User: The target is a HEPN domain-containing protein from the TACK group: MNFDSLALSYILQAEERLNLAKIENERKKYNIVVRLCQEAVELSLKACLRLVNIEPPKFHDVGPILKNNAEKFPQWFREKIDIFASYSRSLRKERELSMYGDEETNTPPELLYSSYDAQQSIKIAEEVLEYTKKLYEEKKIQ

The starting antibody Fv is: VH: QVQLVQSGAEVKKPGASVKVSCKASGYTFTSYYIHWVRQAPGQGLEWMGYINPKNGAVKYNEKFKGKATMTSDTSASTAYMELSSLRSDDTAVYYCARPSSTNPGSFAYWGQGTTVTVSS VL: DIVMTQSPSTLSASVGDRVTITCKASQSIIDFFAWYQQKPGKAPKLLISDATTLQSGVPSRFSGSGSGTEFTLTISSLQPDDFATYFCQQNFLRSYTFGQGTKLEIK

Here is the predicted structure of the unmutated complex.
Amino acid sequence: MNFDSLALSYILQAEERLNLAKIENERKKYNIVVRLCQEAVELSLKACLRLVNIEPPKFHDVGPILKNNAEKFPQWFREKIDIFASYSRSLRKERELSMYGDEETNTPPELLYSSYDAQQSIKIAEEVLEYTKKLYEEKKIQ
Amino acid sequence: QVQLVQSGAEVKKPGASVKVSCKASGYTFTSYYIHWVRQAPGQGLEWMGYINPKNGAVKYNEKFKGKATMTSDTSASTAYMELSSLRSDDTAVYYCARPSSTNPGSFAYWGQGTTVTVSS
Amino acid sequence: DIVMTQSPSTLSASVGDRVTITCKASQSIIDFFAWYQQKPGKAPKLLISDATTLQSGVPSRFSGSGSGTEFTLTISSLQPDDFATYFCQQNFLRSYTFGQGTKLEIK
């Protein structure tokens, strides 16, 4: 039950970030949307690792760990692991830019992102969180 | 009617610079990014970067950082791309492009292209 | 970087043929993907956005399919006007990459 408690906590935190991202999207704060969606994906995938009894490492992209442990997941989740790892890697690249901006162009983070970038990030976070919740419900029954 | 009209062909010597212009009409210039795409002779398309005319924000393809500088003049509805320290392998056709209004990742409108030839 | 790999590089076909061109992404890009047509000396023309959405004014014989890592452009009955070079493009998370191109030639 300790793994379930922490996995649930990560899922609830990811859900909170996604809800806040949708609010910030309406406010046209697109760098904040991208940052929150990266955090939601990170927390969701770390929750998935806990659900299969793997303690997540502290770094921000656990996609490789999912890929290396694919056999521990049900088939319907396993089919998405490469996709989720790609999402995680891609959002990881935006993590620092969305907070600090682009030093090379002296561009603040508020100016780097469009509504289209935010929409893509939300779509990714929604899918990852949806599958994470489904995995949680399946493991909770077992 | 959306239109992007680019400046004319340029012939330059190595080490020179060139500034290509892209004049936009038929829409609100500050509402859409301007992308730059290059095509070397007999080669495919390479994305070079974009500028947001509303605020001047740019993103460059890493390959062209330090080579290309993208700017815009909102009063003239014109985007610019300057290429510095020209080399013979900078010989290409350079296009400006504007995103689709419904699918912003796709380039629905293109300039006619500007041929830049770098020869000694 | 997301690499877009087109196949074939060159395709020979006759008027009336059904042809397909494939583009593979080095990672999943969902449906953030477009197809372009280019004729010699002309700028590219957008054919399909979001992998499957036909652009206004593009003939209905053109269609796109796929998602994730593999995408296909189909021309159901080739017309003389369709002999051109075709490029795929991804636009995932502020990244823009074109495929190398597929030249469609008359047989």
């Amino acid at each position: 039950m300790n793994f379930d408690s922490l996995a649930l906590s990560y899922i609830l935190q990811a859900e909170e970030r996604l809800n806040l991202a949708k609010i910030e999207n309406e406010r046209k704060k697109y760098n904040i949307v991208v940052r929150l969606c990266q955090e939601a994906v990170e927390l969701s995938l770390k929750a998935c690792l806990r659900l299969v009894n793997i303690e997540p490492p502290k770094f921000h992209d656990v996609g490789p760990i999912l890929k290396n442990n694919a056999e521990k997941f049900p088939q319907w989740f396993r089919e998405k692991i490469d996709i989720f790892a790609s999402y995680s890697r891609s959002l990881r690249k935006e993590r620092e830019l969305s907070m600090y901006g682009d030093e090379e162009t002296n561009t603040p983070p508020e100016l780097l992102y469009s509504s289209y970038d935010a929409q893509q990030s939300i779509k990714i976070a929604e899918e990852v969180l949806e599958y994470t919740k489904k995995l949680y419900e399946e493991k909770k029954i077992q | 009617q959306v239109q992007l009209v680019q400046s004319g062909a340029e012939v330059k010597k190595p080490g020179a610079s060139v500034k290509v212009s892209c004049k936009a009409s038929g829409y609100t210039f500050t509402s859409y990014y301007i992308h730059w795409v290059r095509q070397a002779p007999g080669q495919g398309l390479e994305w070079m970067g974009y500028i947001n005319p509303k605020n001047g924000a740019v993103k460059y393809n890493e390959k062209f950082k330090g080579k290309a500088t993208m700017t815009s003049d909102t009063s003239a509805s014109t985007a610019y791309m300057e290429l510095s320290s020209l080399r013979s392998d900078d010989t290409a056709v350079y296009y400006c492009a504007r995103p689709s209004s419904t699918n912003p990742g796709s380039f629905a409108y293109w300039g006619q292209g500007t041929t830049v030839t770098v020869s000694s | 970087d997301i690499v877009m790999t087109q196949s074939p590089s060159t395709l020979s076909a006759s008027v009336g043929d059904r042809v397909t061109i494939t583009c593979k992404a080095s990672q999943s890009i969902i449906d953030f993907f477009a197809w372009y047509q280019q004729k010699p000396g002309k700028a590219p023309k957008l054919l399909i956005s979001d992998a499957t959405t036909l652009q206004s004014g593009v003939p209905s014989r053109f269609s796109g399919s796929g998602s994730g890592t593999e995408f296909t452009l189909t021309i159901s009955s080739l017309q003389p006007d369709d002999f051109a070079t075709y490029f795929c493009q991804q636009n995932f998370l502020r990244s823009y990459t074109f495929g190398q191109g597929t030249k469609l030639e008359i047989k």

Where do they meet?

Model: On a mostly helical surface. Light CDR1 and CDR3 cover the area around target Tyr87, Glu94, Gln120 and Ile124, while the heavy chain reaches target Glu104, Leu111 and Tyr116. Numbering is sequential along each chain. All structures and outcomes here come from computation rather than experiment.

User: What do heavy Ala57→Met and light Arg94→Ile do?

Model: Together they are predicted to be very damaging. Heavy Ala57 rests on target Leu111, and light Arg94 forms a salt bridge with target Glu94, which isoleucine cannot make. No reliable complex emerges, and neither substitution can be blamed alone.

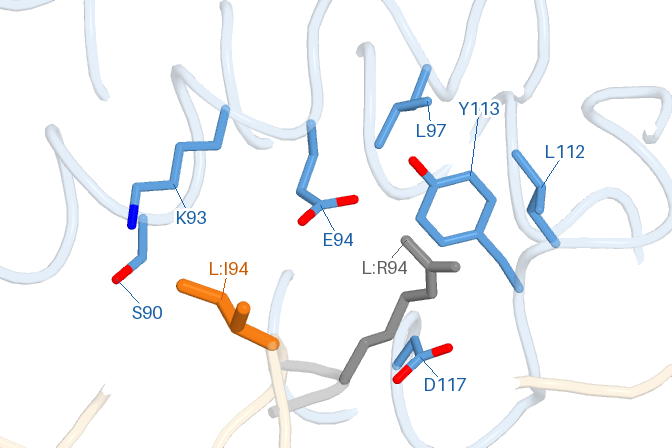
Light Arg94→Ile, old side chain gray and new orange, with target Glu94, Tyr113 and Asp117 in blue. These views use one predicted model apiece and draw its polar contacts as dashes; the description keeps to bonds found in a majority of the models.

User: And light Phe32→Asn?

Model: It is predicted to bind worse. This CDR1 ring lies against target Gln120. Asparagine hydrogen-bonds to target Tyr116 and Gln120, apparently too little to repay the lost packing.

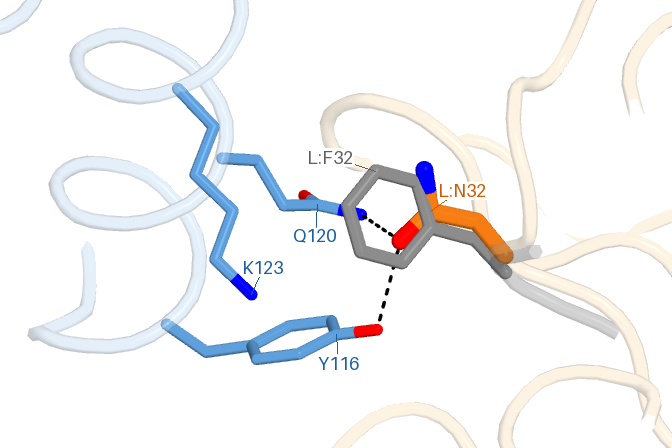
Light Phe32→Asn beside target Tyr116 and Gln120.

User: Light Leu93→Gln?

Model: The calculation strongly disfavors it. This CDR3 leucine nestles among target Ser90, Leu91 and Ile124. With glutamine the binding mode is uncertain; a polar amide probably suits that largely greasy patch poorly.

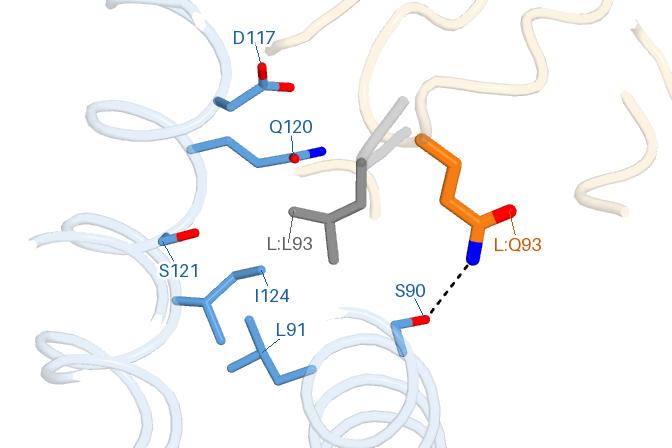
Light Leu93→Gln among target Ser90, Leu91 and Ile124.

User: Light Asp31→Asn?

Model: This is predicted to be advantageous and becomes the running best. A salt bridge to target Lys123 turns into a neutral hydrogen bond, which does not itself explain the gain.

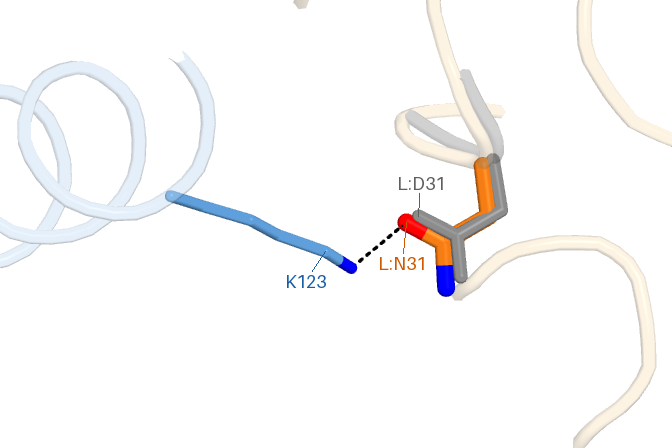
Light Asp31→Asn beside target Lys123.

User: What about heavy Pro104→Ile?

Model: It is predicted to bind much more weakly than the running best. Both residues pack against target Tyr116 from heavy CDR3, so the contacts leave the loss unexplained.

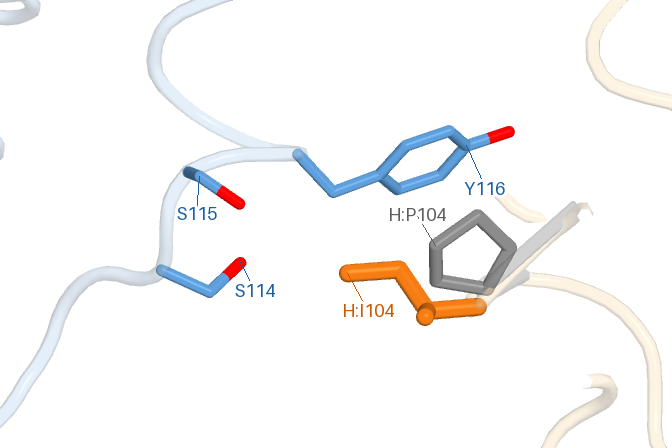
Heavy Pro104→Ile near target Ser114, Ser115 and Tyr116.

User: Heavy Lys54→Glu with heavy Pro104→Ser?

Model: The calculation favors the pair, and both join the running best. Heavy position 54, in CDR2, has no lasting target contact either way. Serine only grazes target Tyr116, but heavy Thr102 and Asn103 gain hydrogen bonds to target Ser115 and Gln119, respectively. Heavy Tyr33 meets target Ser114, while heavy Val58 leaves target Thr105. Removing proline may let the loop settle differently, though the two substitutions are not separated.

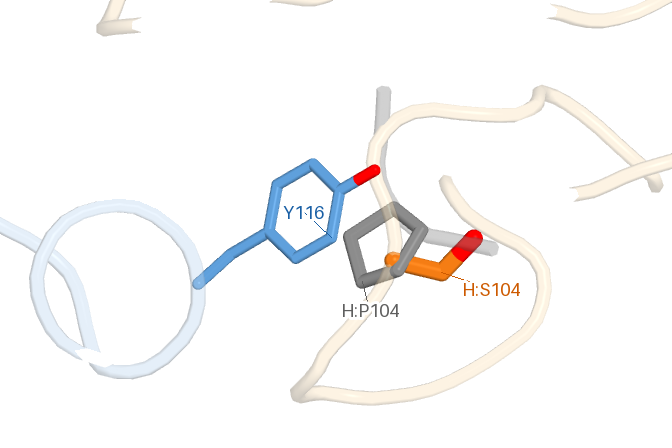
Heavy Pro104→Ser beside target Tyr116.

User: Heavy Tyr50→Pro with light Asn31→Thr?

Model: By the model, this design is far less likely to bind. Heavy Tyr50 brushes target Leu112, and light Asn31 hydrogen-bonds to target Lys123; their replacements cannot be placed reliably. Proline might distort heavy CDR2, or threonine might miss the lysine.

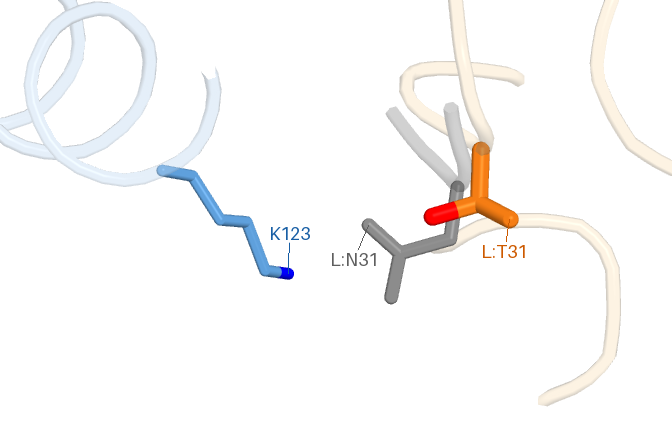
Light Asn31→Thr beside target Lys123.

User: Heavy Tyr33→Phe with light Arg94→Tyr?

Model: Predicted binding is far worse, with no dependable structure. Heavy position 33, which lay against target Ser114, loses its hydroxyl, and light position 94 loses the charge that paired with target Glu94. The charge seems the likelier cause, but is not isolated.

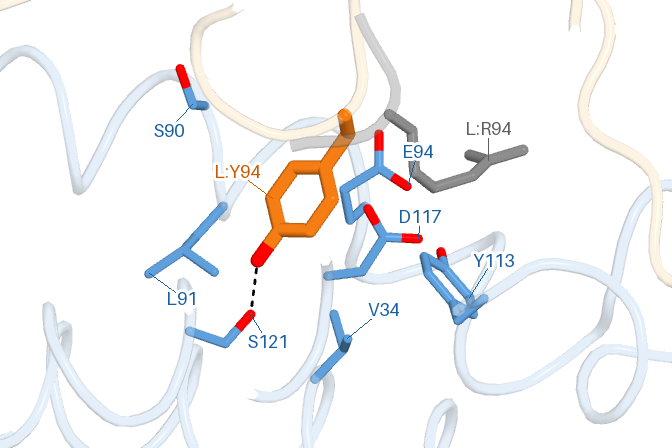
Light Arg94→Tyr near target Glu94, Tyr113 and Asp117.

User: Light Asn31→Asp with light Phe33→Leu?

Model: The pair is predicted to be tolerated, with about equal standing, so the running best stays. The salt bridge to target Lys123 returns, and heavy Glu62 no longer sits near the like-charged target Glu104. Light position 33 makes no steady contact before or after. Asparagine's earlier advantage may depend on context or be offset here.

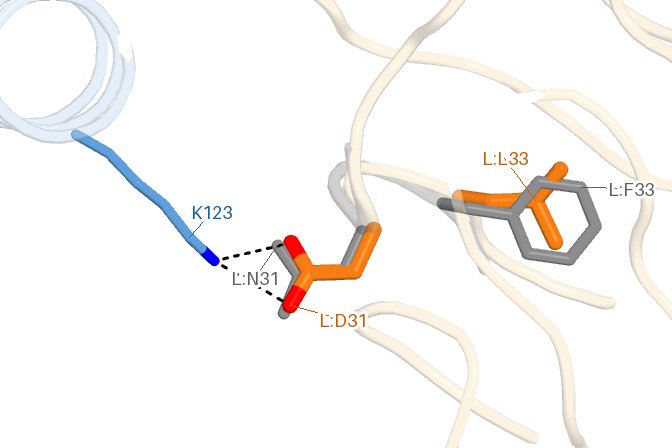
Light Asn31→Asp and Phe33→Leu, with target Lys123.

User: Heavy Ser104→Glu?

Model: It is strongly disfavored by the calculation. Glutamate packs against target Tyr116 and hydrogen-bonds to its backbone and to target Ser114. Heavy Asn103 switches its bond from target Gln119 to Tyr116, and heavy Thr102 loses target Ser115. The larger side chain may win its contacts at the loop's expense.

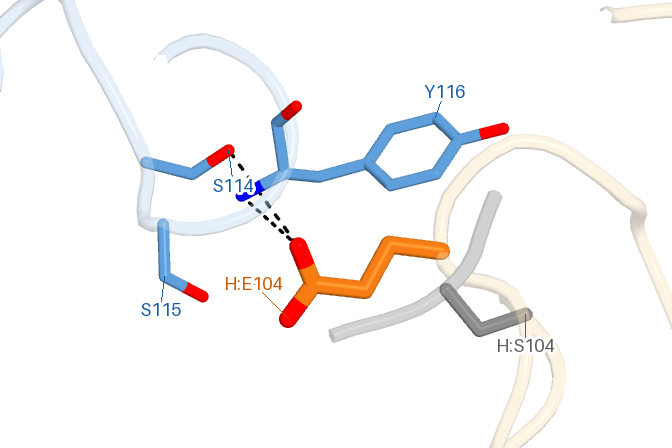
Heavy Ser104→Glu near target Ser114, Ser115 and Tyr116.

User: Heavy Ser104→Val with light Leu93→Tyr?

Model: These are predicted to be severely damaging, and the model finds no convincing arrangement. Valine adds branching where serine skimmed target Tyr116, and tyrosine may crowd leucine's spot by target Leu91 and Ile124. Either could be responsible.

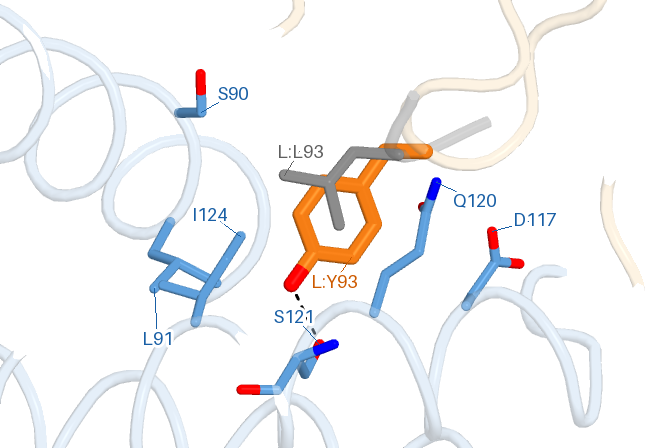
Light Leu93→Tyr among target Ser90, Leu91 and Ile124.

User: How does light Arg94→Lys fare?

Model: It is predicted to bind more weakly. Lysine keeps the hydrogen bond to the target Leu112 backbone and the packing against target Tyr113 and Asp117, but loses the salt bridge to target Glu94. Heavy Asn103 also lets go of target Gln119. Charge alone seems insufficient without arginine's reach and broad guanidinium group.

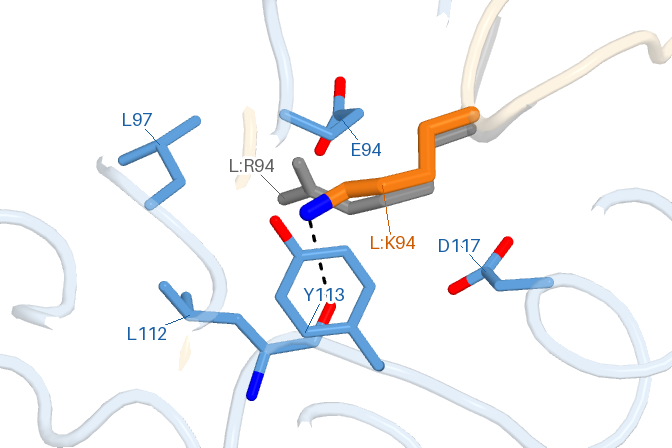
Light Arg94→Lys near target Glu94, Leu112, Tyr113 and Asp117.

User: Heavy Asn55→His with light Asn91→Gln?

Model: This design is predicted to bind more tightly and becomes the running best. Histidine rests on target Leu111, as asparagine did. Light Gln91 keeps the hydrogen bonds to target Tyr116 and Gln120 and, one carbon longer, also packs against that tyrosine. Light Ser28 gains contact with target Tyr87. The added packing plausibly helps, though the credit belongs to the pair.

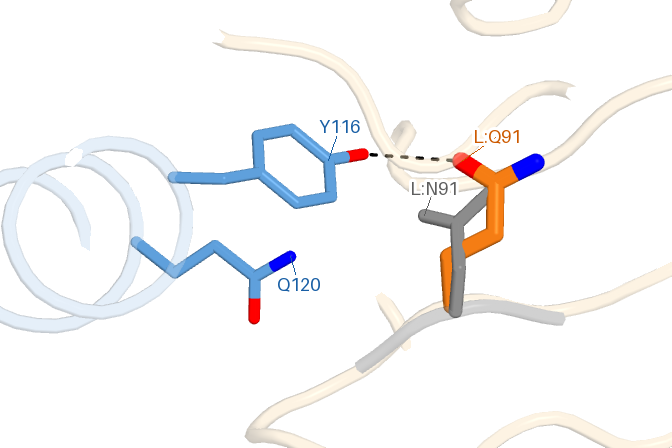
Light Asn91→Gln beside target Tyr116 and Gln120.

User: Light Leu93→Phe?

Model: The model makes it less likely to bind. The ring keeps target Leu91 and Ile124 but trades packing on target Ser90 for Gln120 and Ser121. Light Ser28 loses its packing on target Tyr87, and heavy Asn103 its bond to the target Tyr116 backbone, suggesting that the bulk shifts the interface.

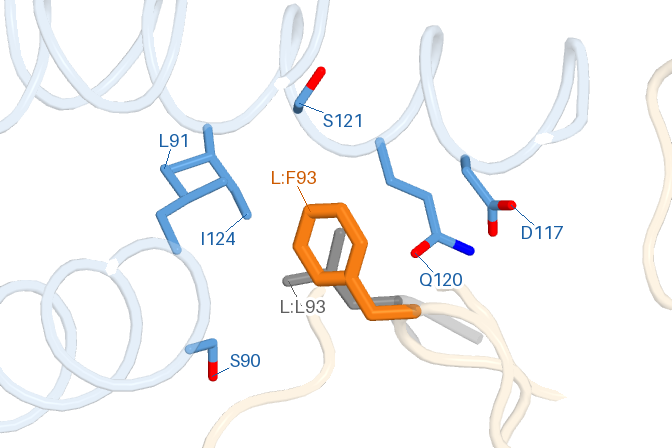
Light Leu93→Phe among target Leu91, Gln120, Ser121 and Ile124.

User: Heavy Ser104→Ile with light Phe32→Leu?

Model: Much weaker binding is predicted, without a trustworthy pose. Leucine removes the flat ring lying against target Tyr116 and Gln120, and isoleucine, already disfavored at heavy position 104, adds bulk near the same tyrosine. Both may contribute.

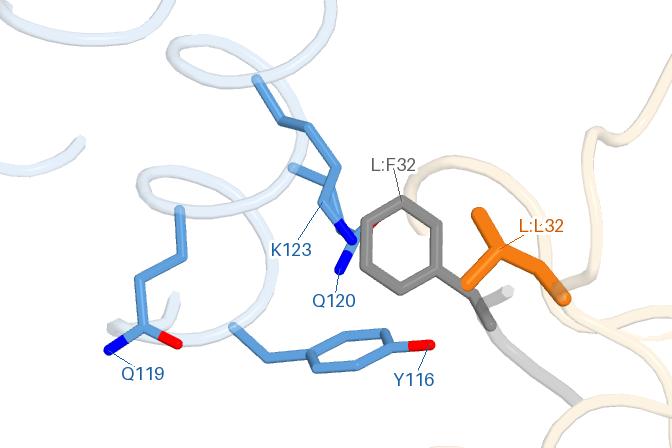
Light Phe32→Leu near target Tyr116 and Gln120.

User: Heavy Ser104→Pro with light Gln91→Asn?

Model: The calculation heavily disfavors this double reversion. Proline regains packing on target Tyr116, while light position 91 loses it. Hydrogen bonds from heavy Thr102 and Asn103 to target Ser115 disappear, as does the latter's bond to the target Tyr116 backbone. This fits a role for the reverted residues without separating them.

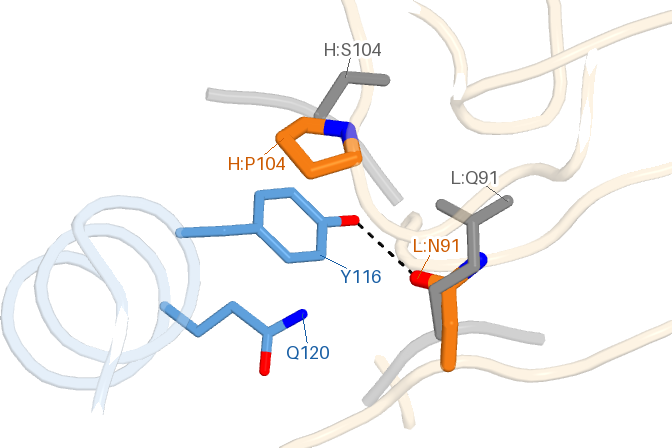
Light Gln91→Asn and heavy Ser104→Pro, with target Tyr116 and Gln120.

User: Which design is best overall?

Model: The one carrying heavy Lys54→Glu, Asn55→His and Pro104→Ser with light Asp31→Asn and Asn91→Gln. It is predicted to bind far better than the start, with a confidently modelled interface: VH: QVQLVQSGAEVKKPGASVKVSCKASGYTFTSYYIHWVRQAPGQGLEWMGYINPEHGAVKYNEKFKGKATMTSDTSASTAYMELSSLRSDDTAVYYCARPSSTNSGSFAYWGQGTTVTVSS VL: DIVMTQSPSTLSASVGDRVTITCKASQSIINFFAWYQQKPGKAPKLLISDATTLQSGVPSRFSGSGSGTEFTLTISSLQPDDFATYFCQQQFLRSYTFGQGTKLEIK

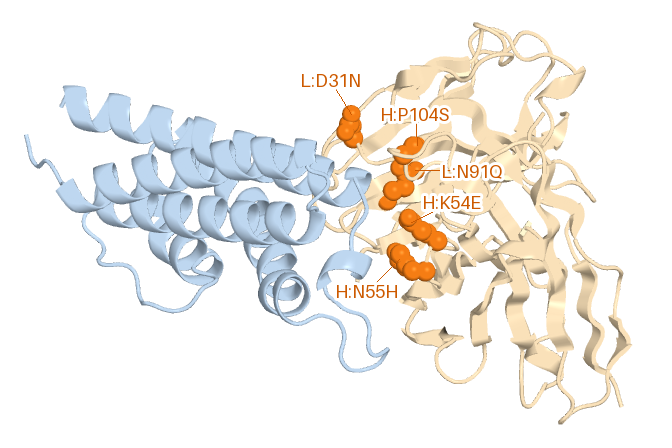
The final complex, target pale blue and binder pale orange, with substituted side chains as orange spheres.

User: What does this target want from a binder?

Model: The predictions favor an interface centered on light CDR3: Gln91 against target Tyr116, Phe92 on target Tyr87 and Ile124, a medium-sized aliphatic Leu93 by target Leu91, and Arg94 reaching target Glu94. In light CDR1, they favor aromatic Phe32 and a polar partner for target Lys123 at position 31.

On the heavy chain, they favor small Ser104, with its neighbors hydrogen-bonding to target Ser115 and Tyr116. Heavy His55 covers target Leu111, though its individual benefit, like that of heavy Glu54, is unresolved.

The predictions argue against larger residues at heavy 104, polar or aromatic ones at light 93, and replacing light Arg94 or Phe32. Extra hydrogen bonds do not reliably help when they cost existing packing or neighboring contacts.